# Fitting a minibinder to CutA

This site on the divalent-cation tolerance protein CutA, from Pleistophoridae, poses a mixed chemical problem. Acidic side chains lie among aromatic rings, polar loops and a lysine, and a binder must accommodate them all with one surface.

Target: MDFPIIIFTTFPNEKEADSILKTLLDKKLVACAQKTFQVESKYLWNGRVETDREVQTKMTTFHGYIPQIERVMSEMHSYDVYQFIVVKLDYVNEKYLKWMKEVIDSNKE

Starting binder: DENYSEAALQLLLDLFHFALQAKVGDEEVRDRFFNKYLMIKKFLADDDISHEEKRQLVRRFVRGVSEYMSEADLRAVRAEFRRRNQ

Folding the sequences together gives this model.
């Protein structure tokens, strides 16, 4: 059974984020996405705290599309190791869920 | 960490790219990083991309390449960078 999810990921700049989001939306792999520009990312690498300024995106879709989305990400993301974190949605209001299905299912023709 | 000039960023990107292509046998890895190299080259030429964003792109690329190379190979690439950037 397929279920709704949110995917969080980050990009180094708005042009890359916009290009990838456009591709995902055009292919109807995600129903919608939000950008937050700019976030400050702090993370450990080689025992040191690194800091980046990034674009964060929240993408709303269904679990079954993860493999295709990851393929787009691996092909188009400038990072070799990029954030790709999935949250299973416990509840989505009925009208929004119906809209999500309608948008994505229009691909099945 | 370093506040390199745009010319130095270009050199750093190129040296790590060519080292990966020469040293890593996995074709999928080489192809994937070749695509990233081309993408980053376009961003480096883009006046709408800030210098700090360019620096970040190159730093992340070098980090990604470094995961596929030996410490000895990384030392050699960094030494060549220092020689040519001086």
């Amino acid at each position: 059974m397929d279920f709704p999810i949110i995917i969080f990921t980050t990009f180094p700049n708005e042009k890359e984020a916009d290009s990838i989001l456009k591709t995902l939306l055009d292919k109807k792999l995600v129903a919608c996405a939000q950008k937050t520009f700019q976030v400050e990312s702090k993370y450990l690498w080689n025992g040191r705290v690194e800091t980046d300024r990034e674009v964060q995106t929240k993408m709303t879709t269904f679990h079954g599309y993860i493999p295709q989305i990851e393929r787009v990400m691996s092909e188009m993301h400038s990072y070799d190791v990029y954030q790709f974190i999935v949250v299973k949605l416990d509840y989505v209001n009925e009208k929004y869920l119906k809209w999500m299905k309608e948008v994505i299912d229009s691909n099945k023709e | 960490d370093e506040n390199y000039s745009e010319a130095a960023l270009q050199l750093l990107l190129d040296l790590f790219h060519f080292a990966l292509q020469a040293k890593v046998g996995d074709e999928e890895v080489r192809d994937r990083f070749f695509n990233k190299y081309l993408m980053i080259k376009k961003f480096l030429a883009d006046d709408d991309i800030s210098h700090e964003e360019k620096r970040q792109l190159v730093r992340r690329f070098v980090r990604g390449v470094s995961e596929y190379m030996s410490e000895a190979d990384l030392r050699a690439v960094r030494a060549e960078f220092r020689r040519r950037n001086q």

All structures and outcomes here are computed, and none is confirmed by experiment. Each step mutates the working design, the best binder so far, and is compared with it.

## Step 1: Met39→Ile

What does a branched side chain do in helix 2?

Result: Predicted binding is much stronger, and Ile39 is kept. Methionine touches target Met76, His77 and Ser78; isoleucine drops His77. Binder Asn35 and Lys36 gain hydrogen bonds to the backbone of target Glu75 and Ser74, though Lys36 loses contacts with Tyr79 and Asp80. The shorter, stiffer residue may seat the helix better.

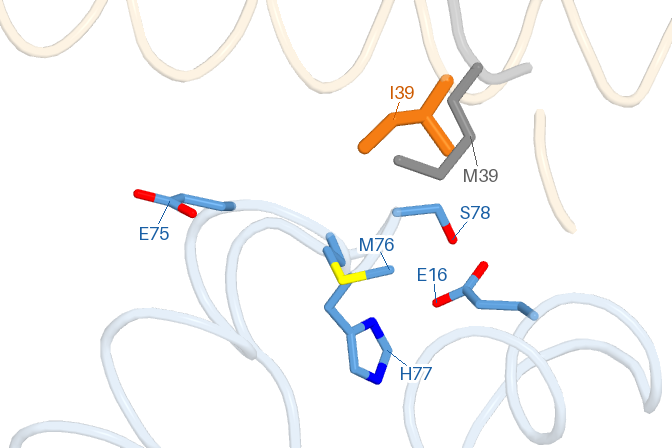
Met39→Ile near target Met76, His77 and Ser78, with the old side chain gray, the new orange and target residues blue. These views use one predicted model apiece and draw its polar contacts as dashes; a bond that most other predictions lack is treated as absent in the text.

## Step 2: Arg60→Leu

How does leucine compare with arginine in helix 3?

Result: It scores below the working design. Leucine still rests against target Tyr79 but cannot form arginine's salt bridges to Asp52 and Glu54. Binder Arg63 also loses target Glu50. This acidic patch appears to want positive charge.

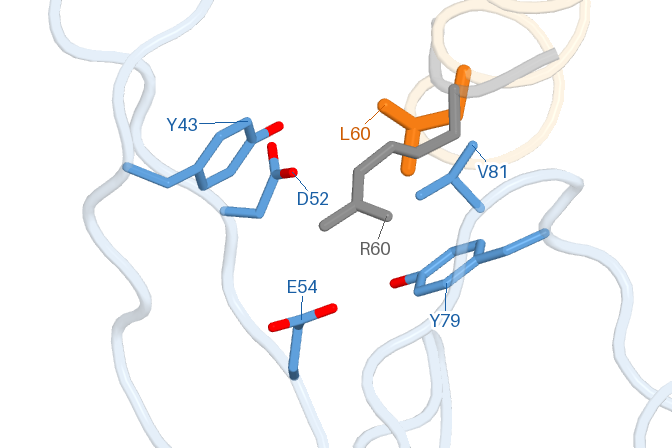
Arg60→Leu beside target Asp52, Glu54 and Tyr79.

## Step 3: Asp46→Ala/Arg60→Leu

What if a loop alanine accompanies that leucine?

Result: Predicted binding is far weaker, with no reliable placement of the binder. The drop exceeds that of Leu60 alone, suggesting that the salt bridge from binder Asp46 to target Lys15 matters too.

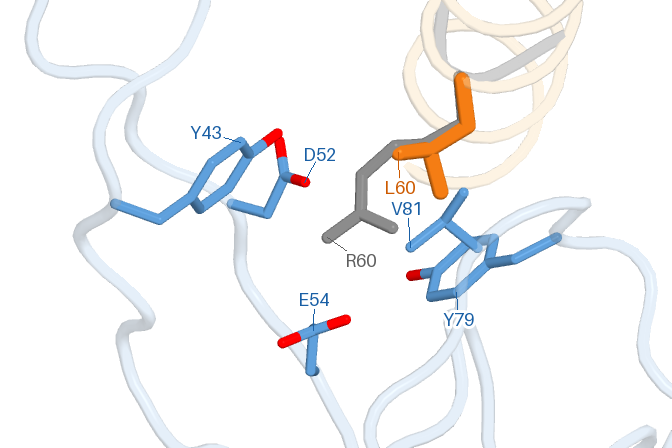
Arg60→Leu overlaid on the earlier pose, near target Asp52, Glu54 and Tyr79.

## Step 4: Phe33→Leu/Phe43→Gln

What follows from replacing two rings in helix 2?

Result: The pair scores above the working design and is carried forward. Leu33 keeps phenylalanine's contact with target Asp80. Phe43 only lies against target Glu16, whereas Gln43 hydrogen-bonds to both Glu16 and Asn13. Binder Ile40 also meets target Ser78. An amide plausibly suits its polar neighbours, but neither mutation is tested alone.

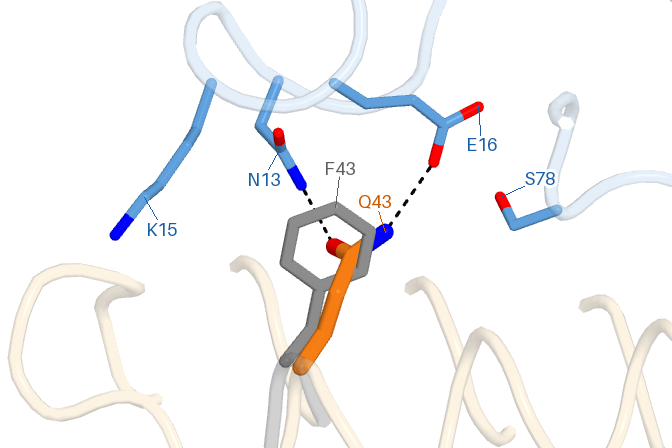
Phe43→Gln beside target Asn13 and Glu16.

## Step 5: Tyr68→Arg

Does positive charge here in helix 3 make a difference?

Result: Predicted binding is essentially unchanged, so Tyr68 stays. Both side chains only graze target Asp80, and no salt bridge forms.

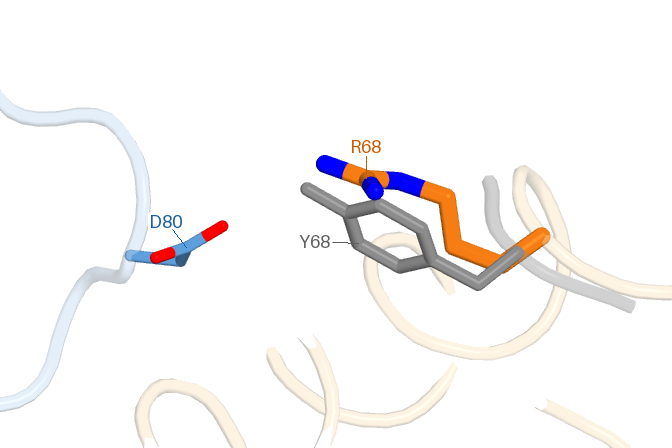
Tyr68→Arg near target Asp80.

## Step 6: Arg63→His/Arg82→Glu

What happens when helices 3 and 4 each give up an arginine?

Result: The variant scores about level and is set aside. His63 loses arginine's hydrogen bond to target Tyr43 but packs against Tyr43, Trp45 and Glu50, which may compensate. Binder position 82 has no lasting contact either way.

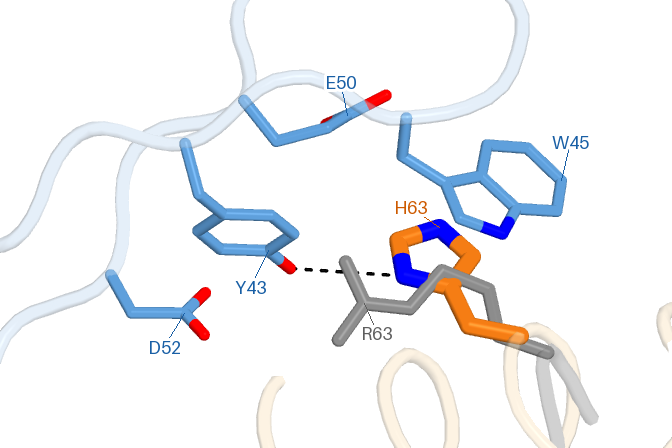
Arg63→His among target Tyr43, Trp45 and Glu50.

## Step 7: Glu67→Ser/Tyr68→His

How do two smaller residues fare in helix 3?

Result: Predicted binding holds steady, and neither is kept. Glu67's hydrogen bond to target Trp45 and Tyr68's faint contact with Asp80 both vanish, so they seem dispensable.

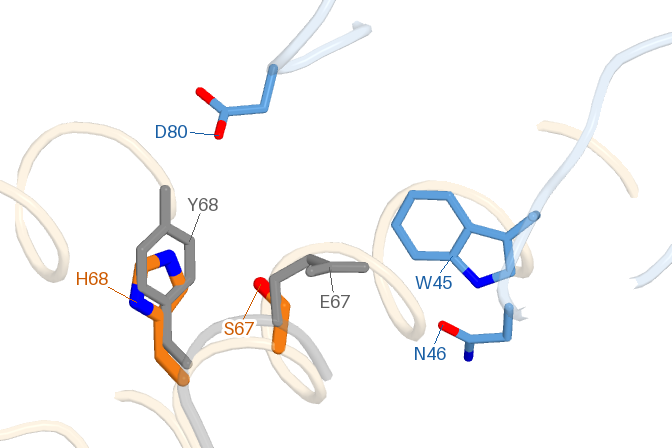
Glu67→Ser/Tyr68→His near target Trp45 and Asp80.

## Step 8: Leu33→Trp/Asn35→Arg

What does added bulk do in helix 2?

Result: This pair scores below the working design. Trp33 still meets target Asp80, while Arg35 loses asparagine's light touch on Ser74 and Glu75. Farther away, binder Arg60 loses its salt bridge to target Glu54, hinting that the larger residues shift the fit.

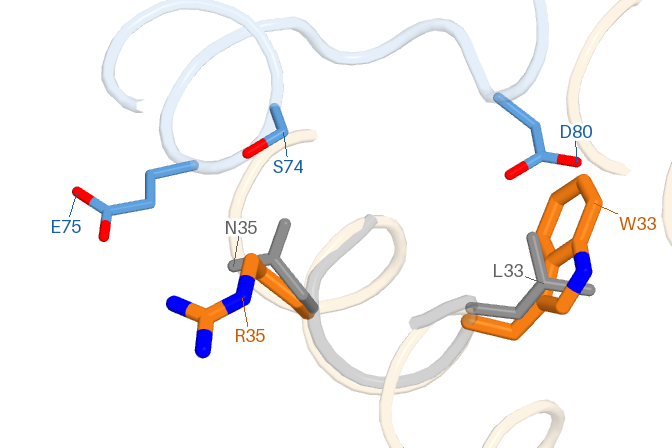
Leu33→Trp/Asn35→Arg near target Ser74, Glu75 and Asp80.

## Step 9: Arg60→Asn/Tyr68→Lys

What do an amide and a lysine bring to helix 3?

Result: Predicted binding weakens. Asn60 retains target Tyr79 but loses Tyr43 and both salt bridges, and Lys68 finds no steady partner. Since position 68 tolerates other changes, the missing Arg60 is the likelier cause.

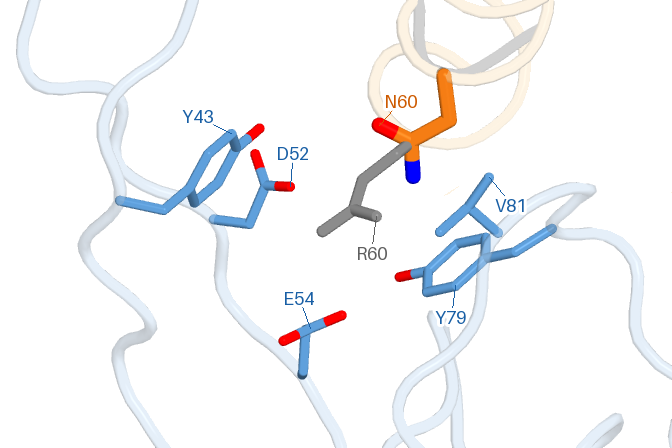
Arg60→Asn beside target Tyr43, Asp52, Glu54 and Tyr79.

## Step 10: Asp26→Ser/Gly64→Ala

What comes of small changes in a loop and helix 3?

Result: The variant scores above the working design and replaces it. Position 26 stays clear of the target, and Ala64, unlike glycine, just brushes target Asp80. Contacts explain little here. Alanine may steady the helix, or removing an acid may ease repulsion.

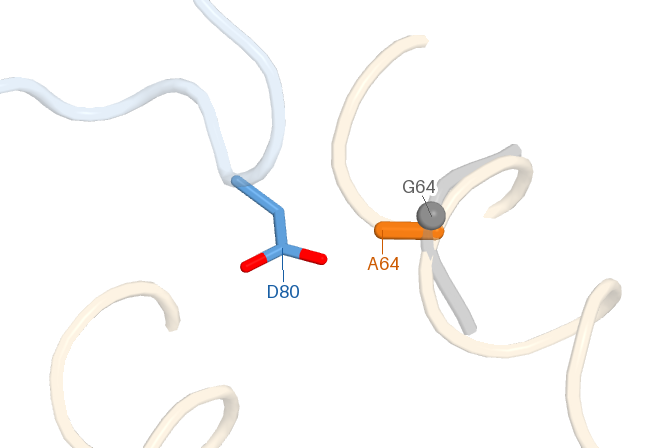
Gly64→Ala near target Asp80.

## Step 11: Lys36→Glu/Ile49→Gly

What about a charge reversal in helix 2 with a loop glycine?

Result: Predicted binding falls sharply, and the binder's position becomes uncertain. Lys36 normally hydrogen-bonds to the backbone of target Ser74 and His77 and lies along Ser78, Tyr79 and Asp80. Glutamate's side chain cannot donate those bonds and may repel Asp80. Glycine also removes the side chain that touches target Lys15.

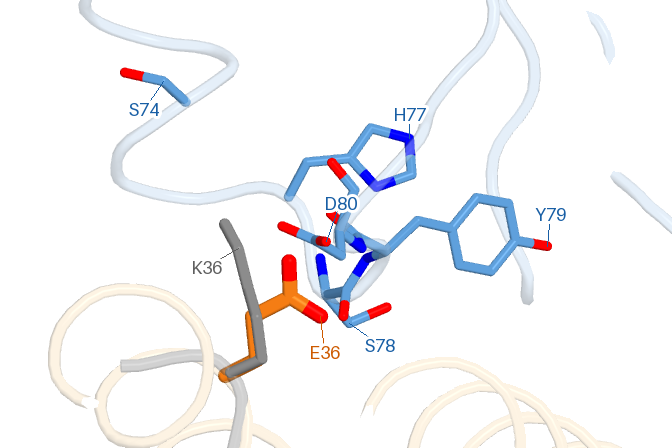
Lys36→Glu overlaid on the earlier pose, near target Ser74, His77 and Asp80.

## Step 12: Ile39→Met/Ile40→Leu

How do two hydrophobic swaps in helix 2 compare?

Result: They score below the isoleucines. Met39 regains target His77, while Leu40 loosens the packing on Ser78. As in step 1, shape seems to matter more than reaching extra residues.

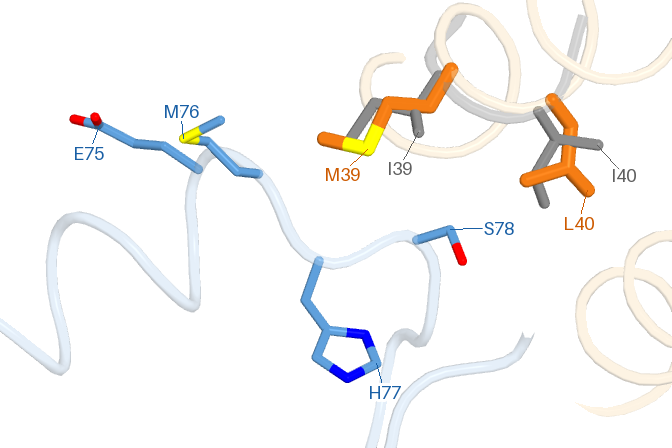
Ile39→Met/Ile40→Leu beside target Met76, His77 and Ser78.

## Step 13: Lys36→Glu/Arg63→Gln

What if Glu36 is paired with a glutamine in helix 3?

Result: Predicted binding is much weaker, again without a dependable pose. Gln63 cannot reproduce arginine's salt bridge to target Glu50, but histidine is tolerated there. Suspicion therefore falls on Glu36, shared with step 11.

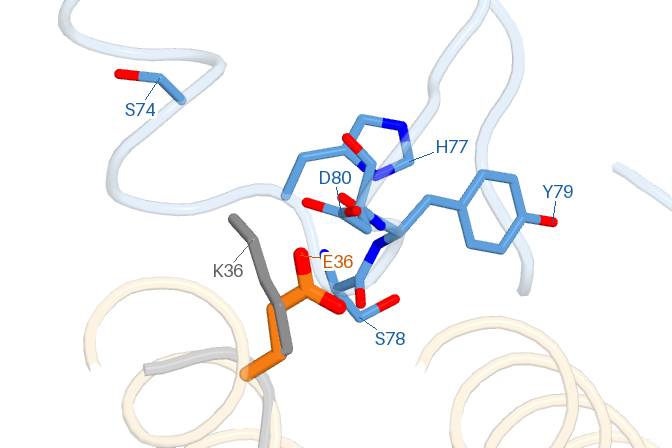
Lys36→Glu overlaid on the earlier pose, beside target Ser78, Tyr79 and Asp80.

## Step 14: Glu53→Met/Glu67→Asp

What does replacing two glutamates in helix 3 do?

Result: The pair scores far below the working design. Met53 still contacts target Asn13, and the shorter Asp67 scarcely reaches Trp45. These small differences do not explain the drop, though step 7's tolerance of Ser67 points toward position 53.

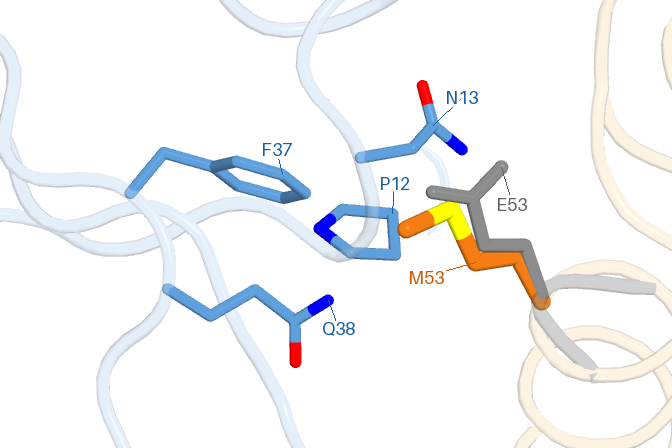
Glu53→Met near target Pro12, Asn13 and Phe37.

## Step 15: Gln43→Leu/Gln56→Arg

What happens when helices 2 and 3 each trade a glutamine?

Result: Predicted binding weakens greatly. Leu43 forfeits the hydrogen bonds to target Asn13 and Glu16. Arg56 keeps glutamine's contacts with target Asp52 and Arg53 and adds a backbone bond to Pro12. The lost bonds may be responsible, though Arg56 could contribute.

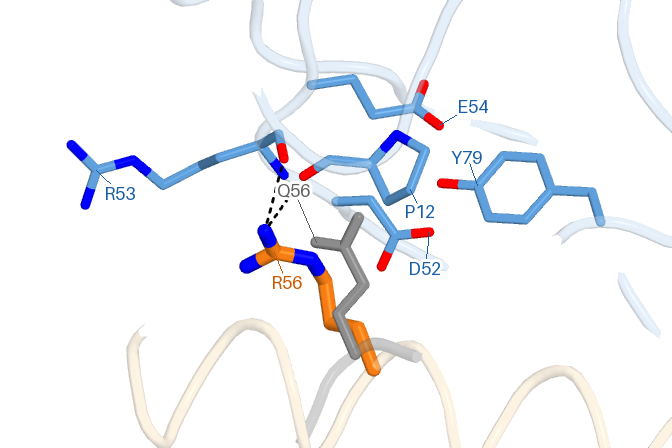
Gln56→Arg among target Pro12, Asp52 and Arg53.

## Step 16: Glu53→Trp

How does a large ring fare at this helix 3 position?

Result: It scores far below glutamate. Tryptophan keeps target Asn13 and adds Phe37, but binder Gln56 loses its backbone hydrogen bond to target Arg53. Together with step 14, this suggests a preference for glutamate's polarity or charge.

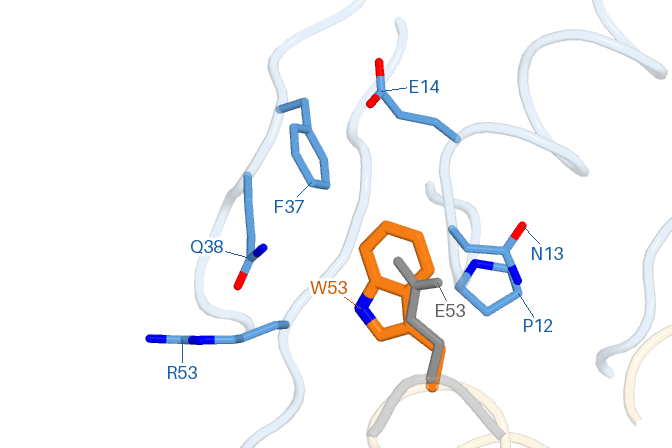
Glu53→Trp near target Asn13, Phe37 and Arg53.

## What this target wants

The best design comes from step 10 and scores far above the start. It carries Asp26→Ser/Phe33→Leu/Met39→Ile/Phe43→Gln/Gly64→Ala.

Final binder: DENYSEAALQLLLDLFHFALQAKVGSEEVRDRLFNKYLIIKKQLADDDISHEEKRQLVRRFVRAVSEYMSEADLRAVRAEFRRRNQ

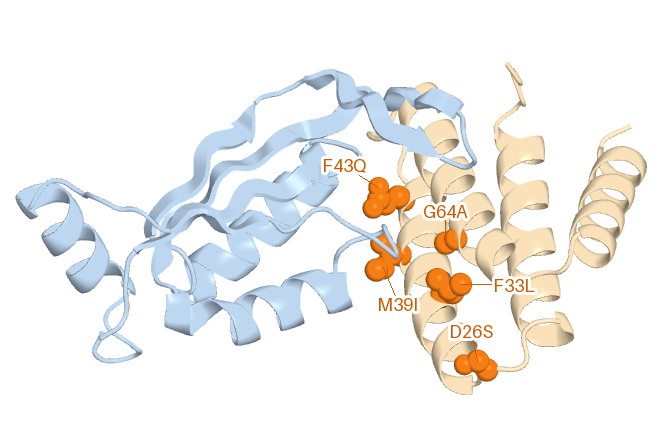
The final complex, with the target pale blue, the binder pale orange and the changed side chains as orange spheres.

In binder helix 2, the predictions favor Lys36 donating hydrogen bonds to the target backbone, branched Ile39 and Ile40 against target Ser78, and polar Gln43 facing target Asn13 and Glu16. In the following loop, they favor acidic Asp46 opposite target Lys15.

In helix 3, they favor Glu53 beside target Asn13 and positively charged Arg60 bridging target Asp52 and Glu54. Binder Arg32, Asp48 and Arg59 supply further salt bridges but remain untested. Binder positions 63, 67 and 68 tolerate some variation.

The predictions disfavor methionine at binder position 39, a neutral residue at 60 and a large hydrophobe at 53. On the evidence of paired mutations, they also argue against an acid at 36, leucine at 43 and added bulk at 33 and 35.